The starting design was a nanobody directed at a DUF3024 domain-containing protein from Gammaproteobacteria. Every effect on binding described here, like every structure, came from a prediction model rather than from the bench.

Target sequence: MSQYTFPVTPQLNAISEFLSEAHARIQQNFTTINPVVGINQQMRASGIPADVITIDCLTSNRRILIILHDSTPDVARYQFGKRDRDPEKAYREIALNALTADQLYQWMGEYFSE

Starting nanobody: QVQLVESGGGSVQPGGSLRLSCVVSGYGFYSLLEGWFRQVPGKGLEWVSGILNDGTRTYYADSVKGRFTISQDNAKNTVYLQMNSLKPEDTAMYYCAAFVYVRSRSDFGLYWGKGTQVTVSS

Predicted starting complex, target first:
Amino acid sequence: MSQYTFPVTPQLNAISEFLSEAHARIQQNFTTINPVVGINQQMRASGIPADVITIDCLTSNRRILIILHDSTPDVARYQFGKRDRDPEKAYREIALNALTADQLYQWMGEYFSE
Amino acid sequence: QVQLVESGGGSVQPGGSLRLSCVVSGYGFYSLLEGWFRQVPGKGLEWVSGILNDGTRTYYADSVKGRFTISQDNAKNTVYLQMNSLKPEDTAMYYCAAFVYVRSRSDFGLYWGKGTQVTVSS
């Protein structure tokens, strides 16, 4: 599946592969959740060394948002929110090596099923 | 619409300090990351510093680490750049920028102010 045209950092590449696996598992195990993954590199195009990943459940407008910044390559910042309103919670942090396909599957299954 | 207005620029001697301010205003958007760029005459834009909207993480270009500090006051919708130990090479037009999600468009966008001049000279 085609992504943005800018170079993909090792961090973005690793998470993208885990997301593909987690997404396939969600589709196999859930009938009402069909997450849409987006990668936004507009910041990188303008010289900001960061990328954003969104994982959206369009039926509930729920969104998991992940920021990857090159100056902190060993962590990801994330929020659970909704597409149609401001997030109510501050960013949380997770070690990048803990953001596995299993972790992403758990996030999607739990948050999008609420 | 998203509007950004910078202030606090001026002229100082090498070794001096300045504090830039950026007021971010508008409706129907969520800011993810705010920050500063600069443009030295004859060169392209250079990213300088960024801050997550909730203030939990700050980021700096190598050329300014240890000298510049980014901060915010969300009650005033204002982002600050404290610039210490200024050098002649810091002379540039400084622009505030915000990376936001605009709900009515279901899309992200990067928005800019008009800039504030910083001049460091003897």

We number each chain sequentially, without an antibody numbering scheme. The nanobody lay across the target's strands and neighboring loops. From CDR3, F99 rested against target Q42 and M43, F108 covered target N40, T54 and L65, and R103 formed a salt bridge with target D86. CDR1 reached target V52, L65, I67, D86 and P87, while CDR2 met target H69, R77 and Y91. Framework residues F37 and W47 gathered around target I48.

Each variant was compared with the baseline, the best design up to that point. All substitutions were in the nanobody.

## Variant 1

When L32I, S106G and G109S were introduced, predicted binding improved. I32 kept only target I67 from the hydrophobic patch that leucine had touched. G106 lost a faint contact with target R83, and S109 grazed target Q42 as glycine had. These contacts did not explain the gain, but all three substitutions entered the baseline.

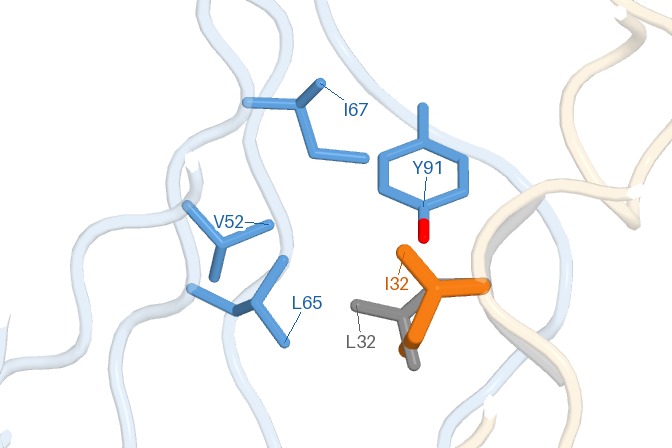
L32I beside target V52, L65, I67 and Y91, with the old side chain gray, the new one orange and target residues blue. Only one of the repeated predictions is pictured each time, with dashes for its possible hydrogen bonds; the description keeps to bonds found in a majority of the models.

## Variant 2

The model suggested that F99D with D107N greatly loosened binding, and it could not place the nanobody reliably. F99 had lain against target N40, Q42 and M43, whereas D107 had no stable partner. Putting a charge where a ring had covered methionine was the likelier cause.

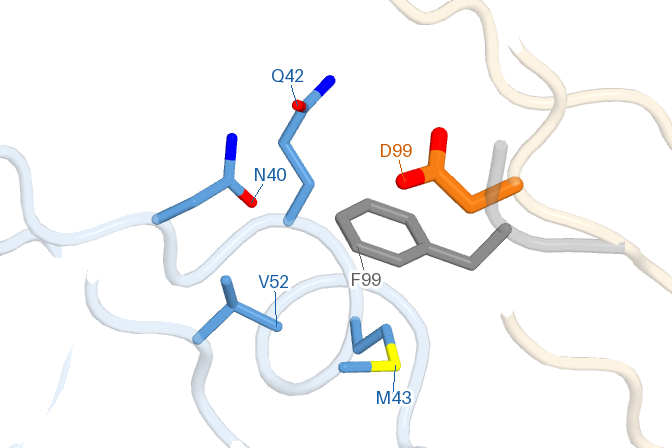
F99D, laid onto the earlier design's pose, near target N40, Q42 and M43.

## Variant 3

Under Y30H and F108L, predicted affinity fell steeply. H30 kept target P87 but left D86. L108 held target N40 and made a backbone hydrogen bond to Q42, but gave up T54 and L65. Both side chains had shrunk, and contacts gained elsewhere apparently could not compensate.

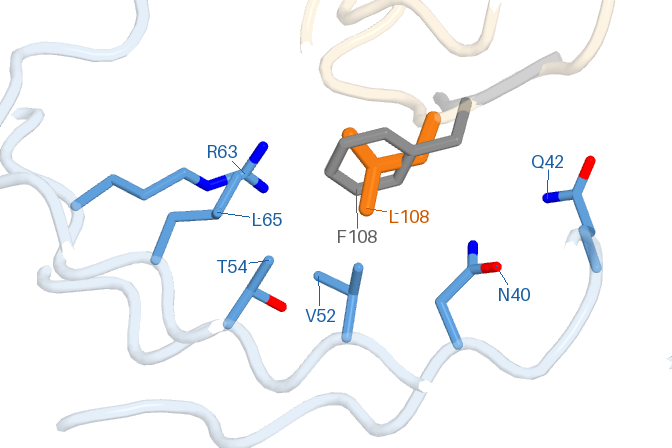
F108L among target N40, Q42, T54 and L65.

## Variant 4

With I32L and Y59F in place, predicted binding weakened sharply, and no dependable pose emerged. I32 had touched target I67, and Y59 target H69. Since the starting design had docked with L32, suspicion fell on the lost tyrosine hydroxyl, though the earlier contacts did not show why it would matter.

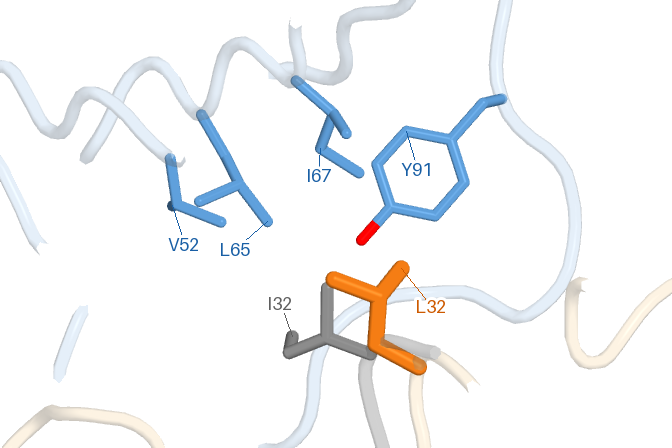
I32L near target V52, L65, I67 and Y91.

## Variant 5

The modeled complex indicated that R57A, Y101L and F108L loosened binding. A57 still touched target R77, without the repulsion between like charges. L101 moved from target R63 to L65 and P87, while L108 traded target T54 and L65 for Q42, M43 and V52. Losing two aromatic rings may have outweighed any electrostatic relief.

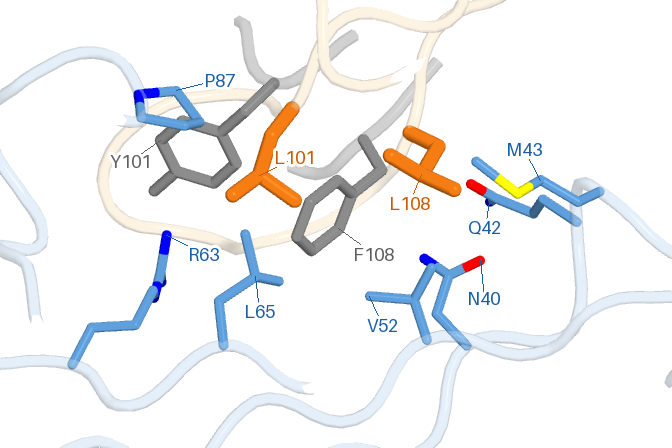
F108L and Y101L with target N40, Q42, M43, R63, L65 and P87.

## Variant 6

Under R57K and F99L, computed affinity dropped a long way. K57 formed a salt bridge with target E93 but still put a positive charge beside R77. L99 retained target M43 and lost N40 and Q42, suggesting that hydrophobicity alone could not replace the broad phenyl ring.

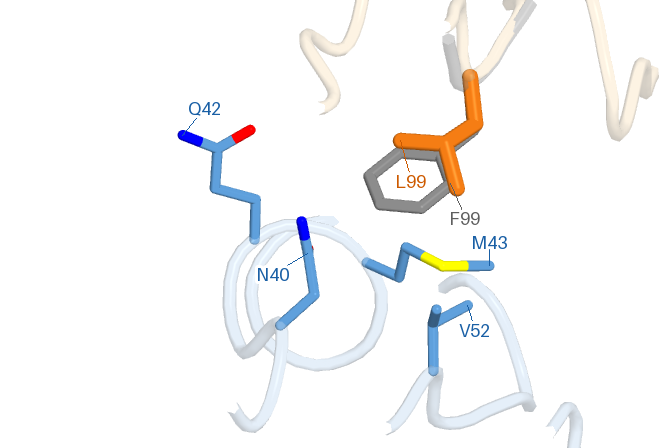
F99L facing target N40, Q42, M43 and V52.

## Variant 7

When Y59H and L110M were introduced, predicted binding stayed about the same. Histidine, another ring with a polar group, sat against target H69 as tyrosine had. M110 leaned on target I48, which leucine had only brushed. Neither substitution was kept.

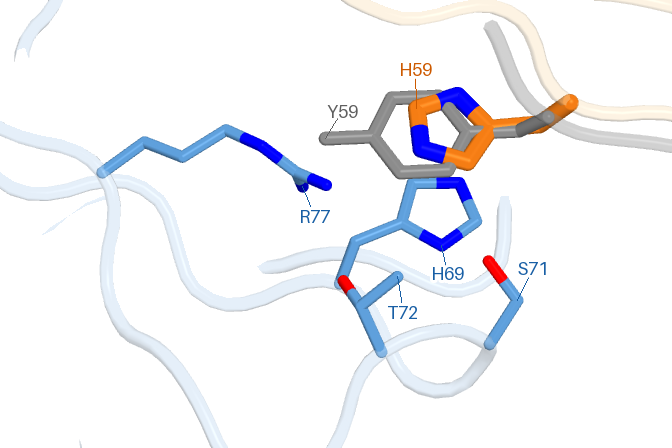
Y59H near target H69, S71, T72 and R77.

## Variant 8

The model suggested that L33R with D107S loosened binding severely, leaving no trustworthy pose. L33 had rested on target M43, so arginine probably brought a charge into a greasy site. D107 had no steady partner, although a role in shaping CDR3 could not be excluded, since variant 2 had also replaced it.

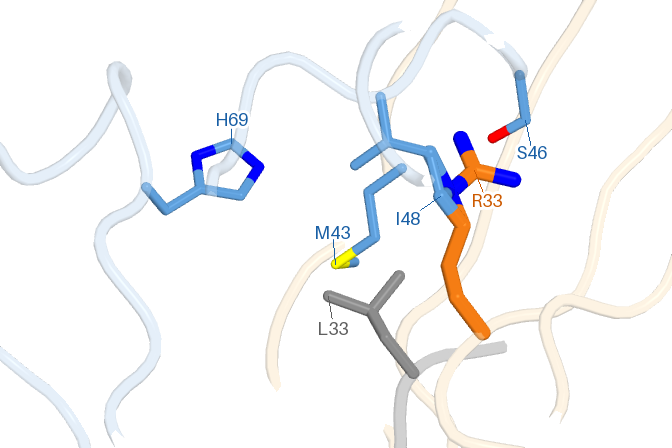
L33R near target M43, S46, I48 and H69.

## Variant 9

Under L33Y and R57S, predicted affinity went up. Y33 kept target M43 and extended to I48. S57 hydrogen-bonded to target R77, replacing a like charge with a small, neutral partner. Either change could plausibly have helped, and both joined the baseline.

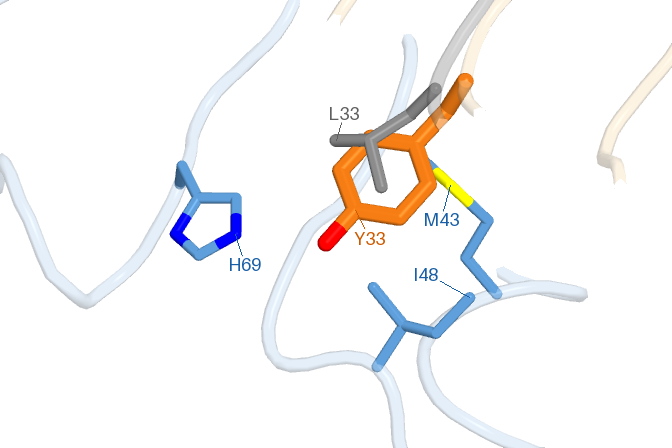
L33Y beside target M43, I48 and H69.

## Variant 10

Once L52Y, S57R and F108Y were added, predicted binding became much weaker. Y52 lost target Y91, as did the nanobody's nearby D54. R57 bridged to target E93 but restored the repulsion with R77. Y108 hydrogen-bonded to target R63 while leaving N40 and T54. The new polar bonds seemingly did not repay the lost packing.

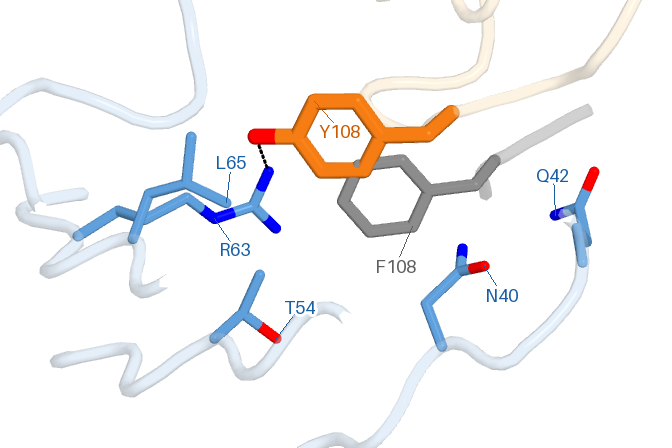
F108Y among target N40, Q42, T54, R63 and L65.

## Variant 11

The modeled complex indicated that T56S with R103K tightened binding. S56 lightly touched target R77 and Y91, where threonine had lacked a lasting contact. K103 preserved the contact with target D84 and the salt bridge to D86, and also reached R85. Perhaps the slimmer lysine fitted this loop better. Both substitutions were carried into the baseline.

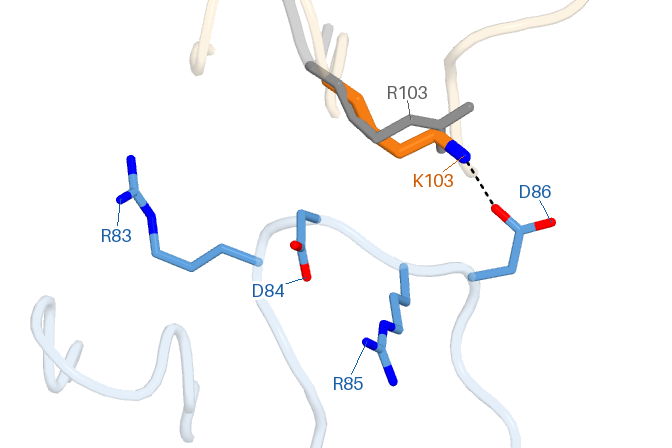
R103K against target R83, D84, R85 and D86.

## Variant 12

Under F29A and D54E, expected affinity declined sharply. F29 had only skimmed target D86, and alanine had no steady contact. D54 had nestled against target A90 and Y91, hydrogen-bonding to the Y91 backbone, but E54 merely grazed K89 and A90. With the charge unchanged, the extra length probably spoiled that geometry.

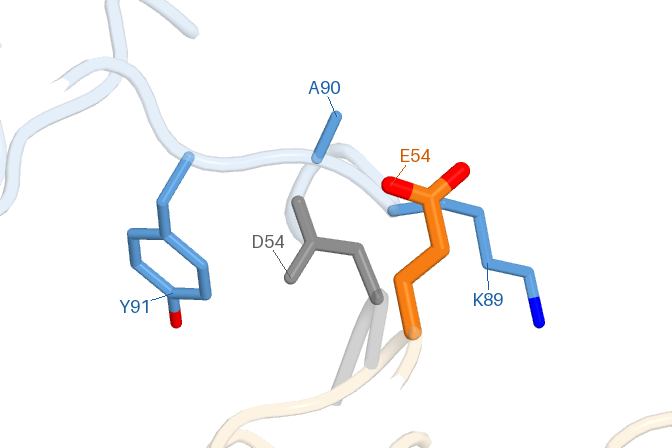
D54E near target K89, A90 and Y91.

## Variant 13

When Y33F, D54V and F108V were introduced, predicted binding weakened greatly. F33 still met target M43 and I48, making it the least likely cause. V54 lost target Y91 and the hydrogen bond, and V108 no longer reached target T54, R63 or L65.

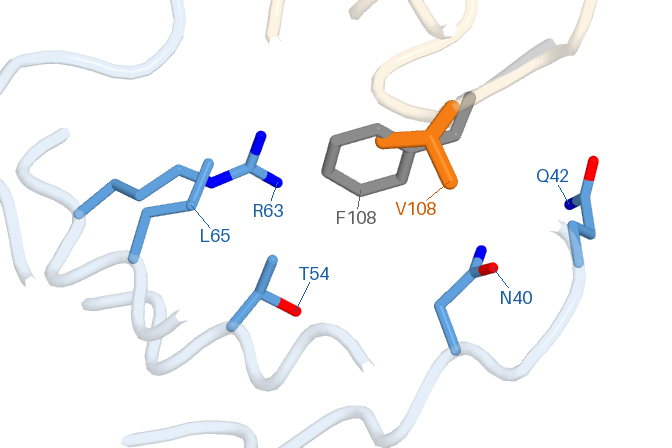
F108V with target N40, Q42, T54, R63 and L65.

## Variant 14

The model suggested that S57N with K103H loosened binding. N57 hydrogen-bonded to target R77, which serine by then only brushed. H103 stayed against target D84 and R85, but offered D86 a hydrogen bond in place of a salt bridge. Histidine is mostly neutral, so the missing charge was a plausible cost.

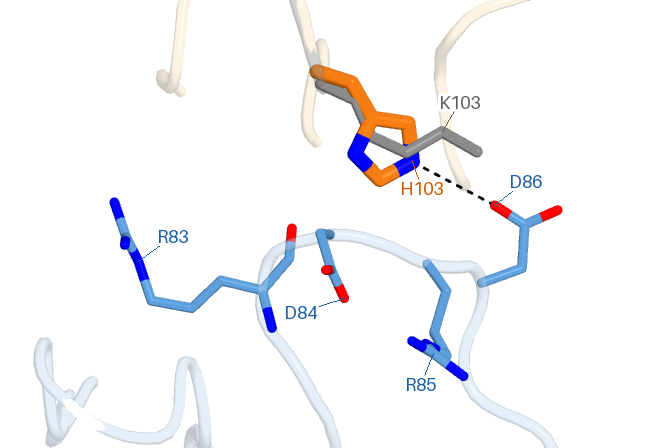
K103H against target D84, R85 and D86.

## Variant 15

Under Y101R, K103R and S109P, computed affinity went far down. R101 took over the salt bridge to target D86, but brought a like charge near R63, where tyrosine had rested. R103 kept only a slight touch on target D84, and P109 left target Q42. The two arginines may have competed for this loop.

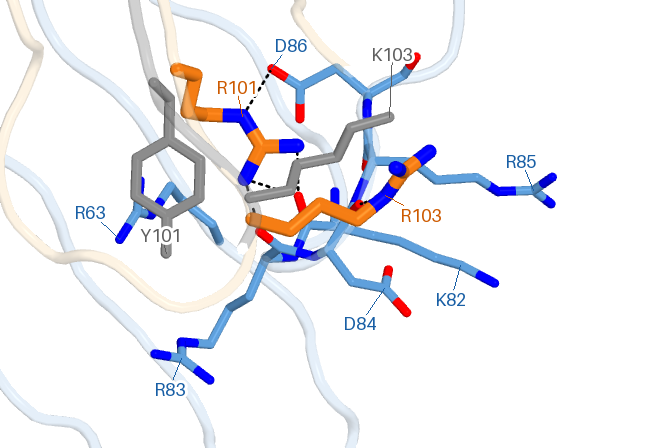
Y101R and K103R near target R63, R83, D84, R85 and D86.

## Variant 16

With S56M and F108Q introduced, predicted binding was far weaker. M56 lost serine's light contacts. Q108 hydrogen-bonded to target N40 but abandoned T54, R63 and L65, a surface that seemed better suited to a flat, nonpolar ring.

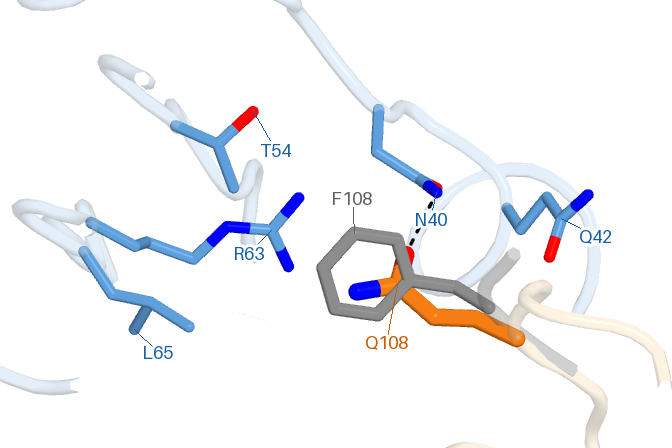
F108Q facing target N40, T54, R63 and L65.

## Variant 17

The modeled complex indicated that D54T with K103D loosened binding substantially. The nanobody's T54 lost the hydrogen bond to target Y91 and scarcely reached A90. D103 kept target D84 but lost R85 and the D86 salt bridge, as one would expect of an acid placed among acids.

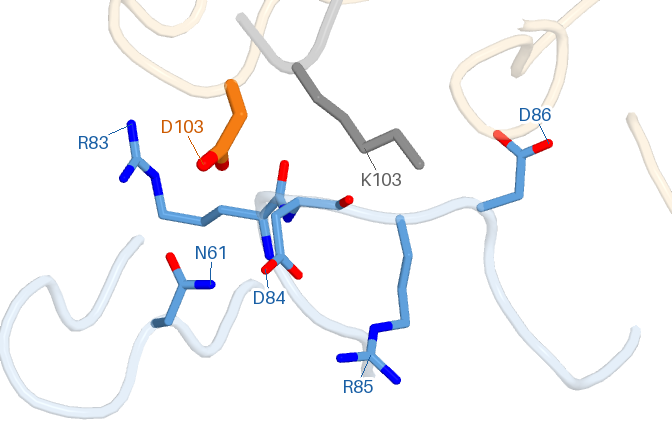
K103D near target D84, R85 and D86.

## What the predictions favored

The best design was variant 11, carrying L32I, L33Y, T56S, R57S, R103K, S106G and G109S. Its predicted binding was far better than the start's, and its interface was modeled with confidence.

Final nanobody: QVQLVESGGGSVQPGGSLRLSCVVSGYGFYSIYEGWFRQVPGKGLEWVSGILNDGSSTYYADSVKGRFTISQDNAKNTVYLQMNSLKPEDTAMYYCAAFVYVKSRGDFSLYWGKGTQVTVSS

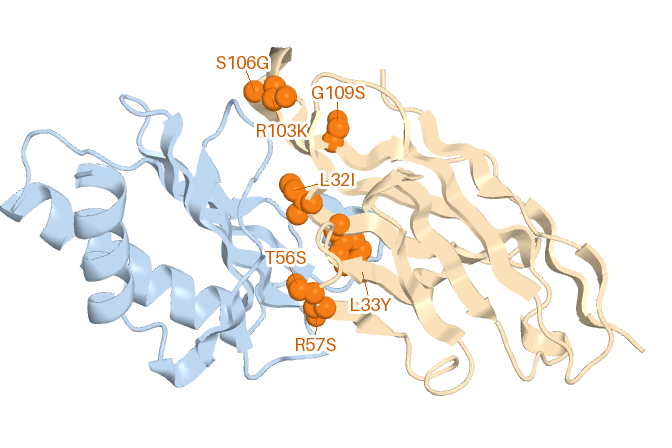
The final complex, with the target pale blue, the nanobody pale orange and side chains that differ from the start as orange spheres.

Because substitutions always came in groups, our lessons about single positions remained inferences. The predictions favored aromatic coverage: nanobody F99 over target N40, Q42 and M43, F108 over target T54 and L65, and Y33 on target M43 and I48, with framework F37 and W47 alongside. Nanobody Y30 and Y101 lay by target R63, and position 59 accepted tyrosine or histidine against target H69.

Among the polar sites, they favored a short aspartate at nanobody position 54 for the target's Y91 backbone, a small neutral serine at 57 near target R77, and lysine at 103 for target D86. They argued against charges beside target M43, positive side chains next to target R63 or R77, losing the positive charge at 103, and trading the phenyl rings at 99 and 108 for smaller or more polar groups.